A minibinder against Halobacillus glutaredoxin

The surface that the binder covered on Halobacillus glutaredoxin was made of loops and parts of helices, with exposed hydrophobic side chains set among polar and charged ones. The binder was a helical protein of 92 residues. All structures and mutational effects described here came from computation rather than from experiment.

Target sequence: MADVVLFSKKNCGLCDEVRELLSLFEVSIKELDIEKDPVLQEKYMLEIPVVKIGGEELDYRSIDYFELEKRLQ

Starting binder sequence: PSLDEAFDSIIEELGSRIEEAVENGESPAEVFNQFDDAMEEVAEEEIEAVAEAEEDSEGEVREIRARQSRYMKRGLDEFRDIIERVRRRRAR

The predicted pose of the binder on its target:
């Protein structure tokens, strides 16, 4: 079972889409709310949703079923 | 206005607010929350209208949500460009 980190926030429609996409895979998800950490907010505010798999990060521009499937098989 | 015109108007208006906030040295974070709220409100109103007009509106709802998603991504790209442009200008 692959481990996935999802950087997100409340009130985020695109984050909801990513949660739904991830539900199609057998994965363990750790979700981090960037609004709870100023360092995370500064780093990710313009990029969320961000999915981190292994050492690679995908942002809202890159996340789709195909890209997730390639990495999560 | 059409769904597309409503989404475009939100992006334009909040893009101006993003620019103003960053020019004043303020965080644009609240404007991003306003963006999510406004886009969702427009989408939900359209979804409600379609559901009232038809017994089976699942296909139409799916199209509305897909369009909302595309406009959300377009808006975020625009807002990011504005923020980067203003910050670069201020750093000179």
């Amino acid at each position: 079972m692959a481990d996935v980190v999802l950087f997100s926030k409340k009130n985020c429609g695109l984050c909801d889409e990513v949660r739904e996409l991830l539900s199609l895979f057998e994965v363990s998800i750790k979700e981090l709310d960037i609004e709870k950490d100023p360092v995370l907010q500064e780093k990710y505010m313009l990029e969320i949703p961000v999915v981190k798999i292994g050492g690679e990060e995908l942002d809202y521009r890159s996340i789709d079923y195909f890209e997730l499937e390639k990495r999560l098989q | 206005p059409s769904l597309d015109e409503a989404f475009d108007s939100i992006i334009e208006e909040l893009g101006s607010r993003i620019e103003e906030a960053v020019e004043n040295g303020e965080s644009p974070a609240e404007v991003f929350n306003q963006f999510d709220d406004a886009m969702e409100e427009v989408a939900e109103e359209e979804i409600e209208a379609v559901a009232e007009a038809e017994e089976d509106s699942e296909g139409e709802v799916r199209e509305i949500r897909a369009r909302q998603s595309r406009y959300m991504k377009r808006g975020l790209d625009e807002f990011r460009d504005i923020i980067e442009r203003v910050r670069r200008r201020r750093a000179r």

In the starting model, the binder's second helix ran past target K9, N11, C12 and G13 and reached target M45 and L46. Its third helix met target L14, E17, L46, E47, Y60 and R61. Each mutant was made from the best design so far and compared with it. Residues below belong to the binder unless assigned to the target.

The mutant carrying M72K and R80K was classed as strongly affinity-reducing in the prediction. M72 had rested against target L14, while R80 had formed a salt bridge with target E47 and lain against target R61 despite their like charges. The mutant could not be placed reliably on the target. A charge beside a leucine, or the loss of arginine's broad guanidinium group, could have been responsible. Neither mutation was kept.

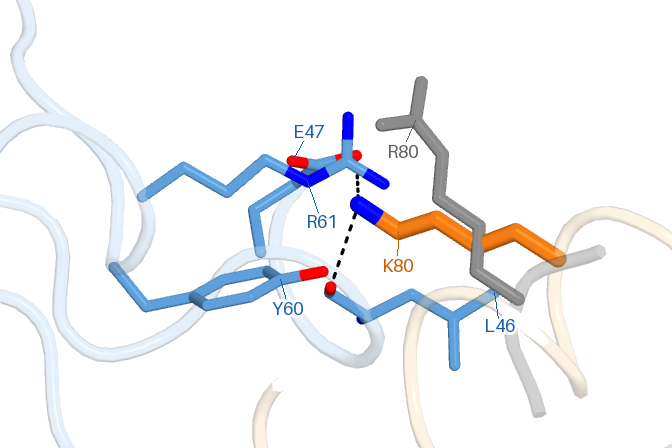
R80K is shown with target L46, E47, Y60 and R61, with the old side chain gray, the new one orange and target residues blue. Dashes in these pictures mark polar contacts in a single prediction; only those that persist from model to model count as bonds in the text.

The N33H and K73V mutant was predicted to bind about as tightly as the best design so far. N33 had hydrogen-bonded to target K9 and, through a backbone bond, to target N11. Histidine kept the backbone bond, leaned on target K9 and E35, and hydrogen-bonded to target N11 and E35, while D36 gained a salt bridge with target K9. Valine at 73 touched target L14 and Y60 as lysine had. The added contacts brought no net gain, and the starting design stayed.

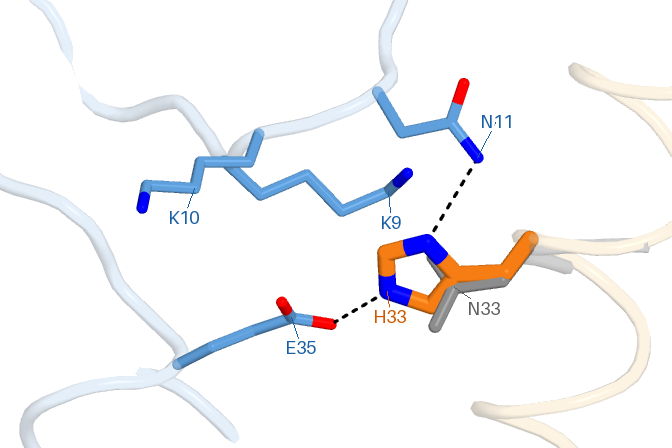
N33H is shown with target K9, K10, N11 and E35.

L76W appeared to leave predicted affinity much lower. L76 had sat against target Y60, and with tryptophan there the model found no dependable binding arrangement. The indole ring was probably too large for the space, and leucine was retained.

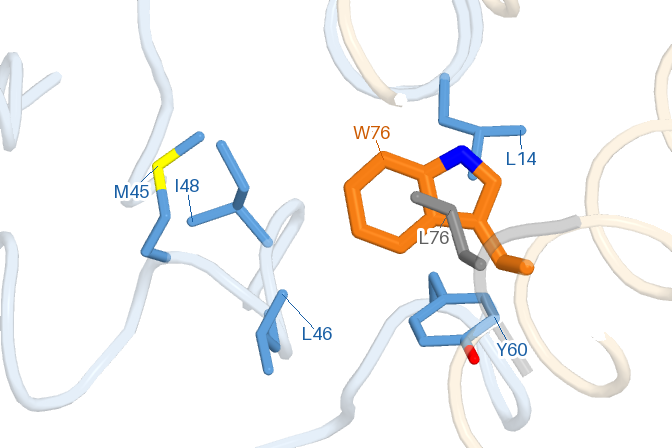
L76W is shown with target L14, M45, L46, I48 and Y60.

Had P28M and D37Q been adopted, the target would have been held more weakly, according to the model. P28 had touched target M45 and D37 had hydrogen-bonded to target N11, but neither longer replacement made a lasting contact. A new hydrogen bond from R80 to the backbone of target L46 evidently did not compensate. Either loss could have mattered, and both mutations were dropped.

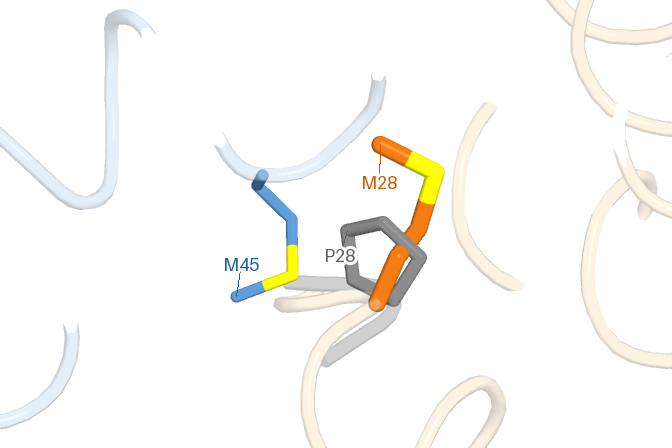
P28M is shown with target M45.

When D77Q was put into the binder, predicted affinity fell. D77 had rested on target Y60, made hydrogen bonds to it, including a backbone one, and formed a salt bridge with target R61. Glutamine kept only the backbone bond to that tyrosine and replaced the salt bridge with a neutral hydrogen bond. This suggested that a negative charge belonged here, and aspartate stayed.

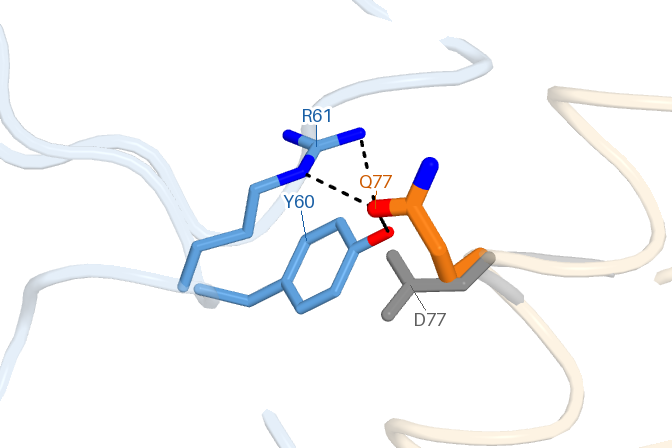
D77Q is shown with target Y60 and R61.

The M72L mutant was classed as affinity-enhancing by the calculation. Methionine had touched target L14, whereas leucine lay against both target G13 and L14. Glycine has no side chain, so a branched hydrophobic group could plausibly settle close to the backbone there. Although D77 lost its backbone hydrogen bond to target Y60, this mutant became the best design so far.

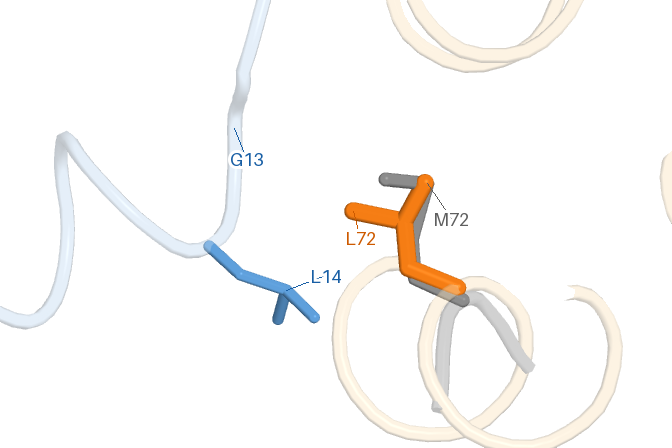
M72L is shown with target G13 and L14.

The N33D and E40R mutant was predicted to bind more tightly than the M72L design. Aspartate turned the hydrogen bond with target K9 into a salt bridge and made a backbone hydrogen bond with target N11, though it also brought a negative charge near target E35. E40 had made no persistent contact, while the long arginine reached target N11 with a hydrogen bond. Either change could have helped, and both were carried forward.

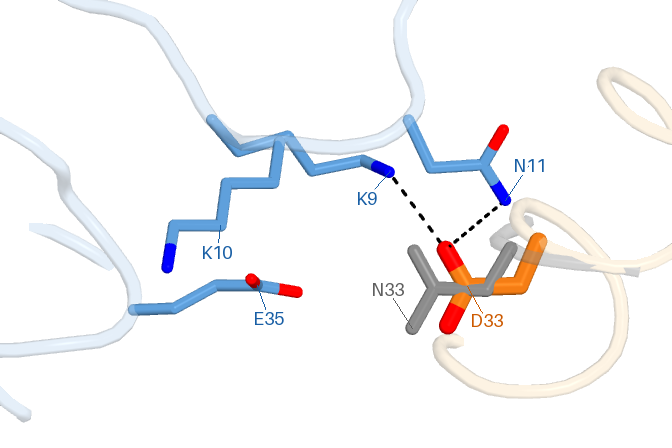
N33D is shown with target K9, K10, N11 and E35.

R80E seemed to leave computed affinity far lower. Arginine had paired with target E47 while lying against target R61. Glutamate might have complemented the latter, but it would have repelled the former, and no trustworthy complex emerged. Since the mutant containing R80K had also fared badly, arginine's shape may have mattered along with its charge. R80 remained.

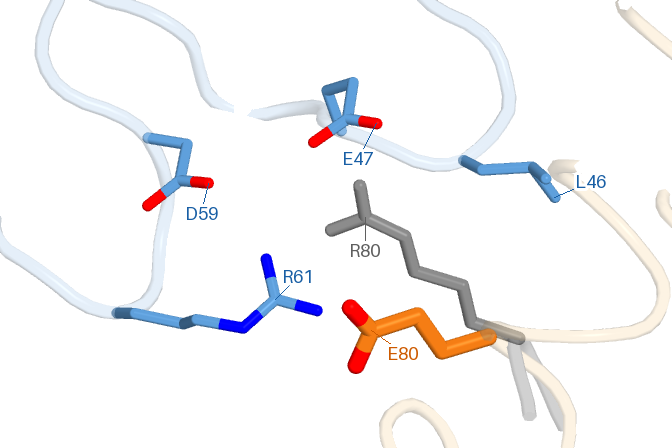
R80E, laid onto the earlier design's pose, is shown with target L46, E47, D59 and R61.

Adopting P28L and D33N would have meant a much weaker predicted hold on the target. Leucine touched target M45 as proline had. Asparagine reduced the salt bridge with target K9 to a hydrogen bond and lost the backbone bond with target N11. Nearby, F32 moved from target L46 to target K9, F79 met target L46, and D36 no longer rested on target N11. The lost charge pair was a plausible contributor, though it was not isolated, and neither mutation was kept.

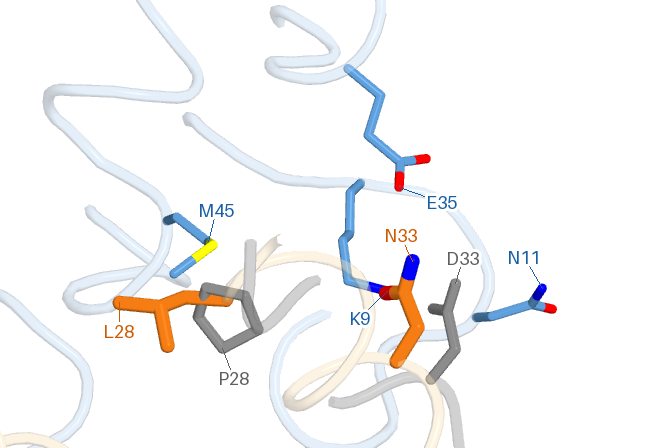
D33N and P28L are shown with target K9, N11, E35 and M45.

When S27N and D77V went into the binder, modelled affinity dropped sharply. S27, in a loop, had only grazed target M45. Asparagine made no lasting contact, and P28 lost its hold on that methionine too. Valine at 77 still lay against target Y60 but gave up the hydrogen bonding to it and the salt bridge with target R61. The result agreed with D77Q, although S27N may have added to the damage. The pair was discarded.

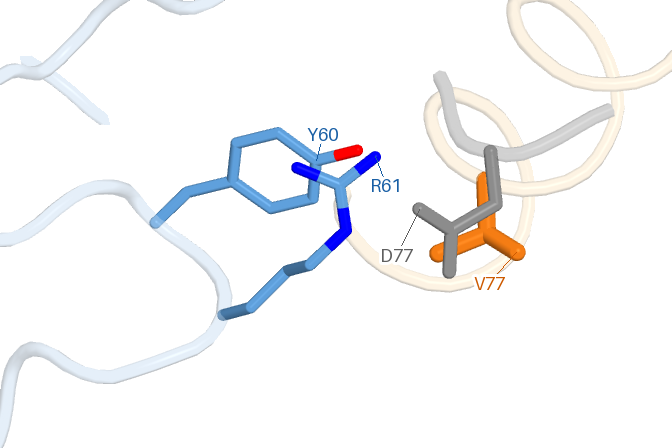
D77V is shown with target Y60 and R61.

The mutant with A29Y and D33N was classed as affinity-reducing in the model. Alanine had scarcely reached target Q41 and M45, whereas tyrosine lay against both and against target E35, to which it also hydrogen-bonded. N33 kept the backbone bond with target N11 but again offered target K9 only a hydrogen bond. Whatever the tyrosine contributed apparently did not make up for the salt bridge, and the pair was set aside.

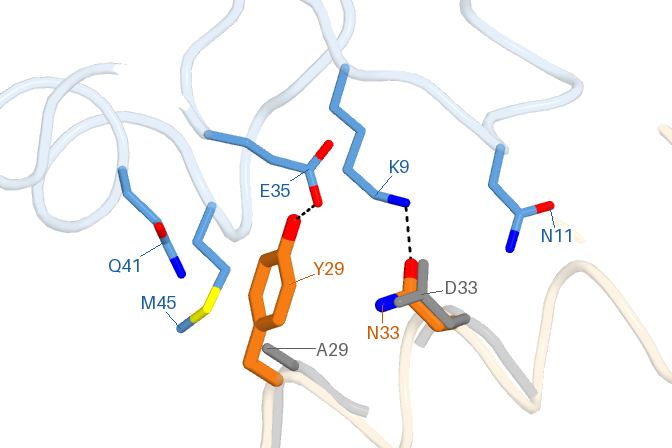
A29Y and D33N are shown with target K9, N11, E35, Q41 and M45.

The F32V and R92Q mutant was predicted to bind more tightly than the best design so far. Phenylalanine had rested against target L46, which valine only brushed, and I83 also lost its contact with that leucine. Position 92, at the end of the chain, had no regular contact before or after. The contacts did not explain the gain, and neither mutation could be credited alone. Both were carried forward.

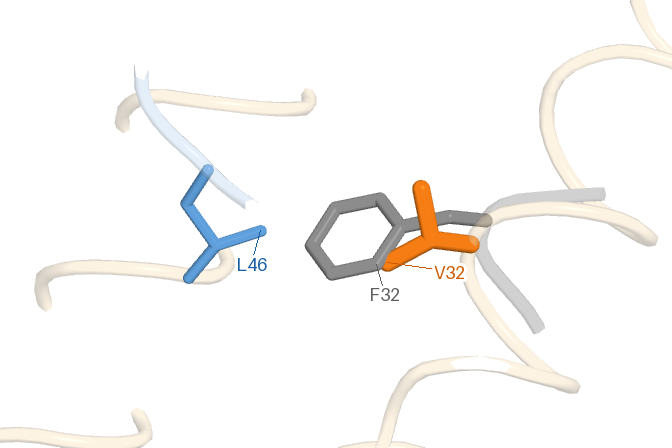
F32V is shown with target L46.

P28L with D77E appeared to leave predicted affinity about where it was. Leucine again took over proline's contact with target M45. Glutamate preserved the hydrogen bond to target Y60 and the salt bridge with target R61 and lay against both, while D33 gained a hydrogen bond to target N11. Unlike glutamine and valine, glutamate kept the charge at 77, which probably explained why it was tolerated. With no clear gain, the pair was not adopted.

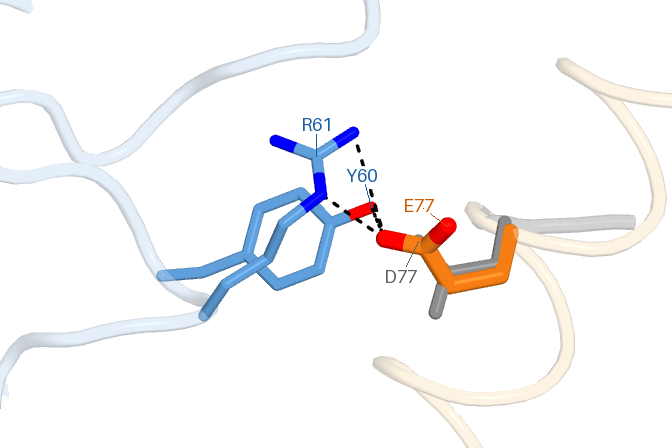
D77E is shown with target Y60 and R61.

Had K73E been adopted, the target would have been held more weakly in the prediction. Glutamate touched target L14 and Y60 just as lysine had, so the contacts gave no explanation. Valine had been tolerated here alongside N33H, which hinted that a positive charge was dispensable but a negative one was unwelcome on this hydrophobic patch. Lysine stayed.

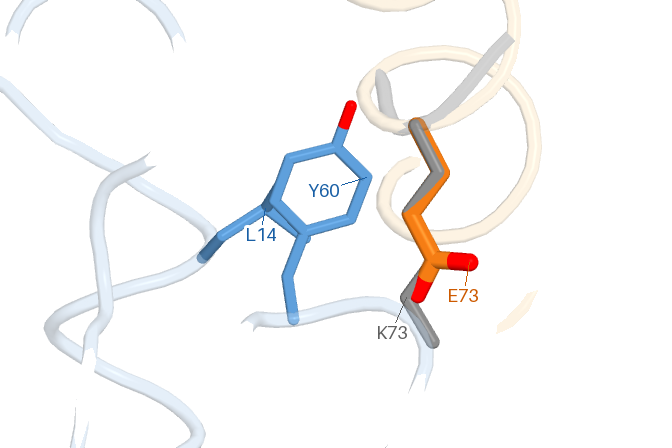
K73E is shown with target L14 and Y60.

When D33N and D37N were introduced together, predicted affinity fell. N37 hydrogen-bonded to target N11 as aspartate had. N33 hydrogen-bonded to target K9 and E35, removing the like-charge pairing but giving up the salt bridge and the backbone bond with target N11. Every mutant that restored N33 had now lost ground, which pointed to the value of the salt bridge, although the mutation was never tested alone. Both aspartates were retained.

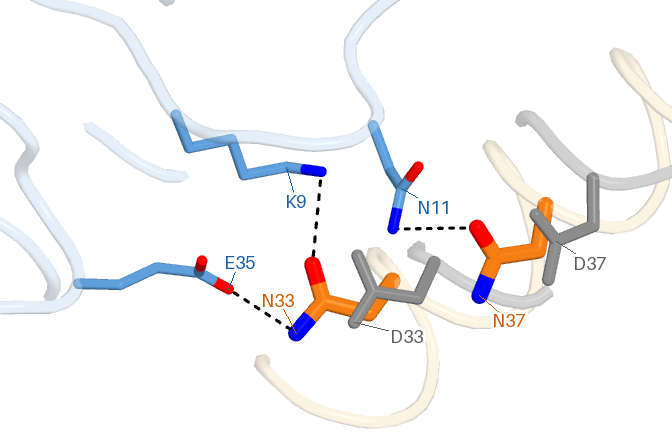
D33N and D37N are shown with target K9, N11 and E35.

The mutant with S27D and R65L was classed as strongly affinity-reducing by the calculation. S27 had made only glancing contact with target M45, and R65 with target E17, yet the mutant could not be positioned with any certainty. Such light contacts hardly accounted for so large an effect, though the added negative charge and lost positive charge may have played a part. Neither mutation was kept.

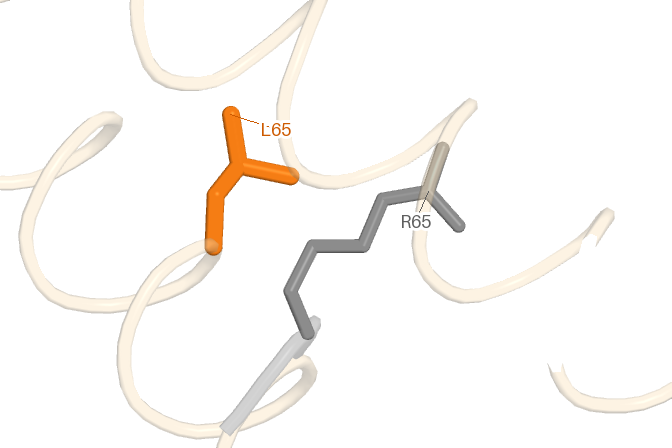
R65L is shown laid onto the earlier design's pose, with no target residue near enough to be drawn.

The L72Y and L76F mutant was predicted to bind far less tightly than the best design so far. Tyrosine kept leucine's contacts with target G13 and L14 and added a hydrogen bond to the glycine's backbone. Phenylalanine reached beyond target Y60 to target L14 and L46, and V32 now lay against target M45 and L46. However, D33 lost its backbone bond with target N11, and D36, while gaining a salt bridge with target K9, lost its contact with target C12 and its hydrogen bond to the backbone of target G13. The rings may have wedged the second helix out of place, and both were rejected.

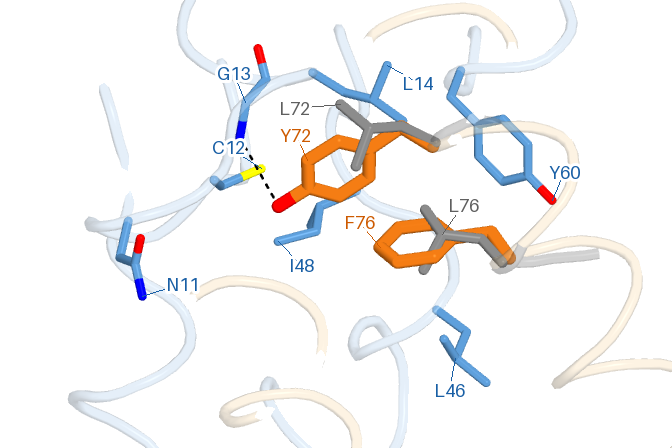
L76F and L72Y are shown with target N11, C12, G13, L14, L46, I48 and Y60.

The best design overall therefore carried F32V, N33D, E40R, M72L and R92Q. Its interface was modelled with confidence, and it was predicted to bind far better than the starting design.

Final binder sequence: PSLDEAFDSIIEELGSRIEEAVENGESPAEVVDQFDDAMREVAEEEIEAVAEAEEDSEGEVREIRARQSRYLKRGLDEFRDIIERVRRRRAQ

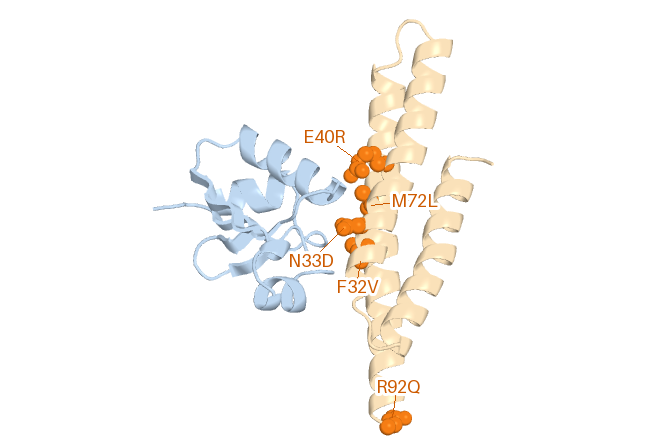
The final complex is shown with the target pale blue, the binder pale orange and the side chains that differ from the start as orange spheres.

On the second helix, the predictions favored polar side chains: aspartate at 33 facing target K9, D36 against target N11, C12 and G13, and D37 and R40 hydrogen-bonding to target N11. P28 covered target M45, and position 32 did not need an aromatic ring. On the third helix they favored leucine at 72 over target G13 and L14, leucine at 76 against target Y60, and an acid at 77 for target Y60 and R61, with K73 lying across target L14 and Y60 and S69 hydrogen-bonding to target E17. They also favored keeping arginine at 80, although its salt bridge with target E47 was absent from the final model. They argued against removing the charge at 33 or 77, placing an acid at 73 or 80, and crowding 72 and 76 with aromatic rings, even where those rings made additional contacts.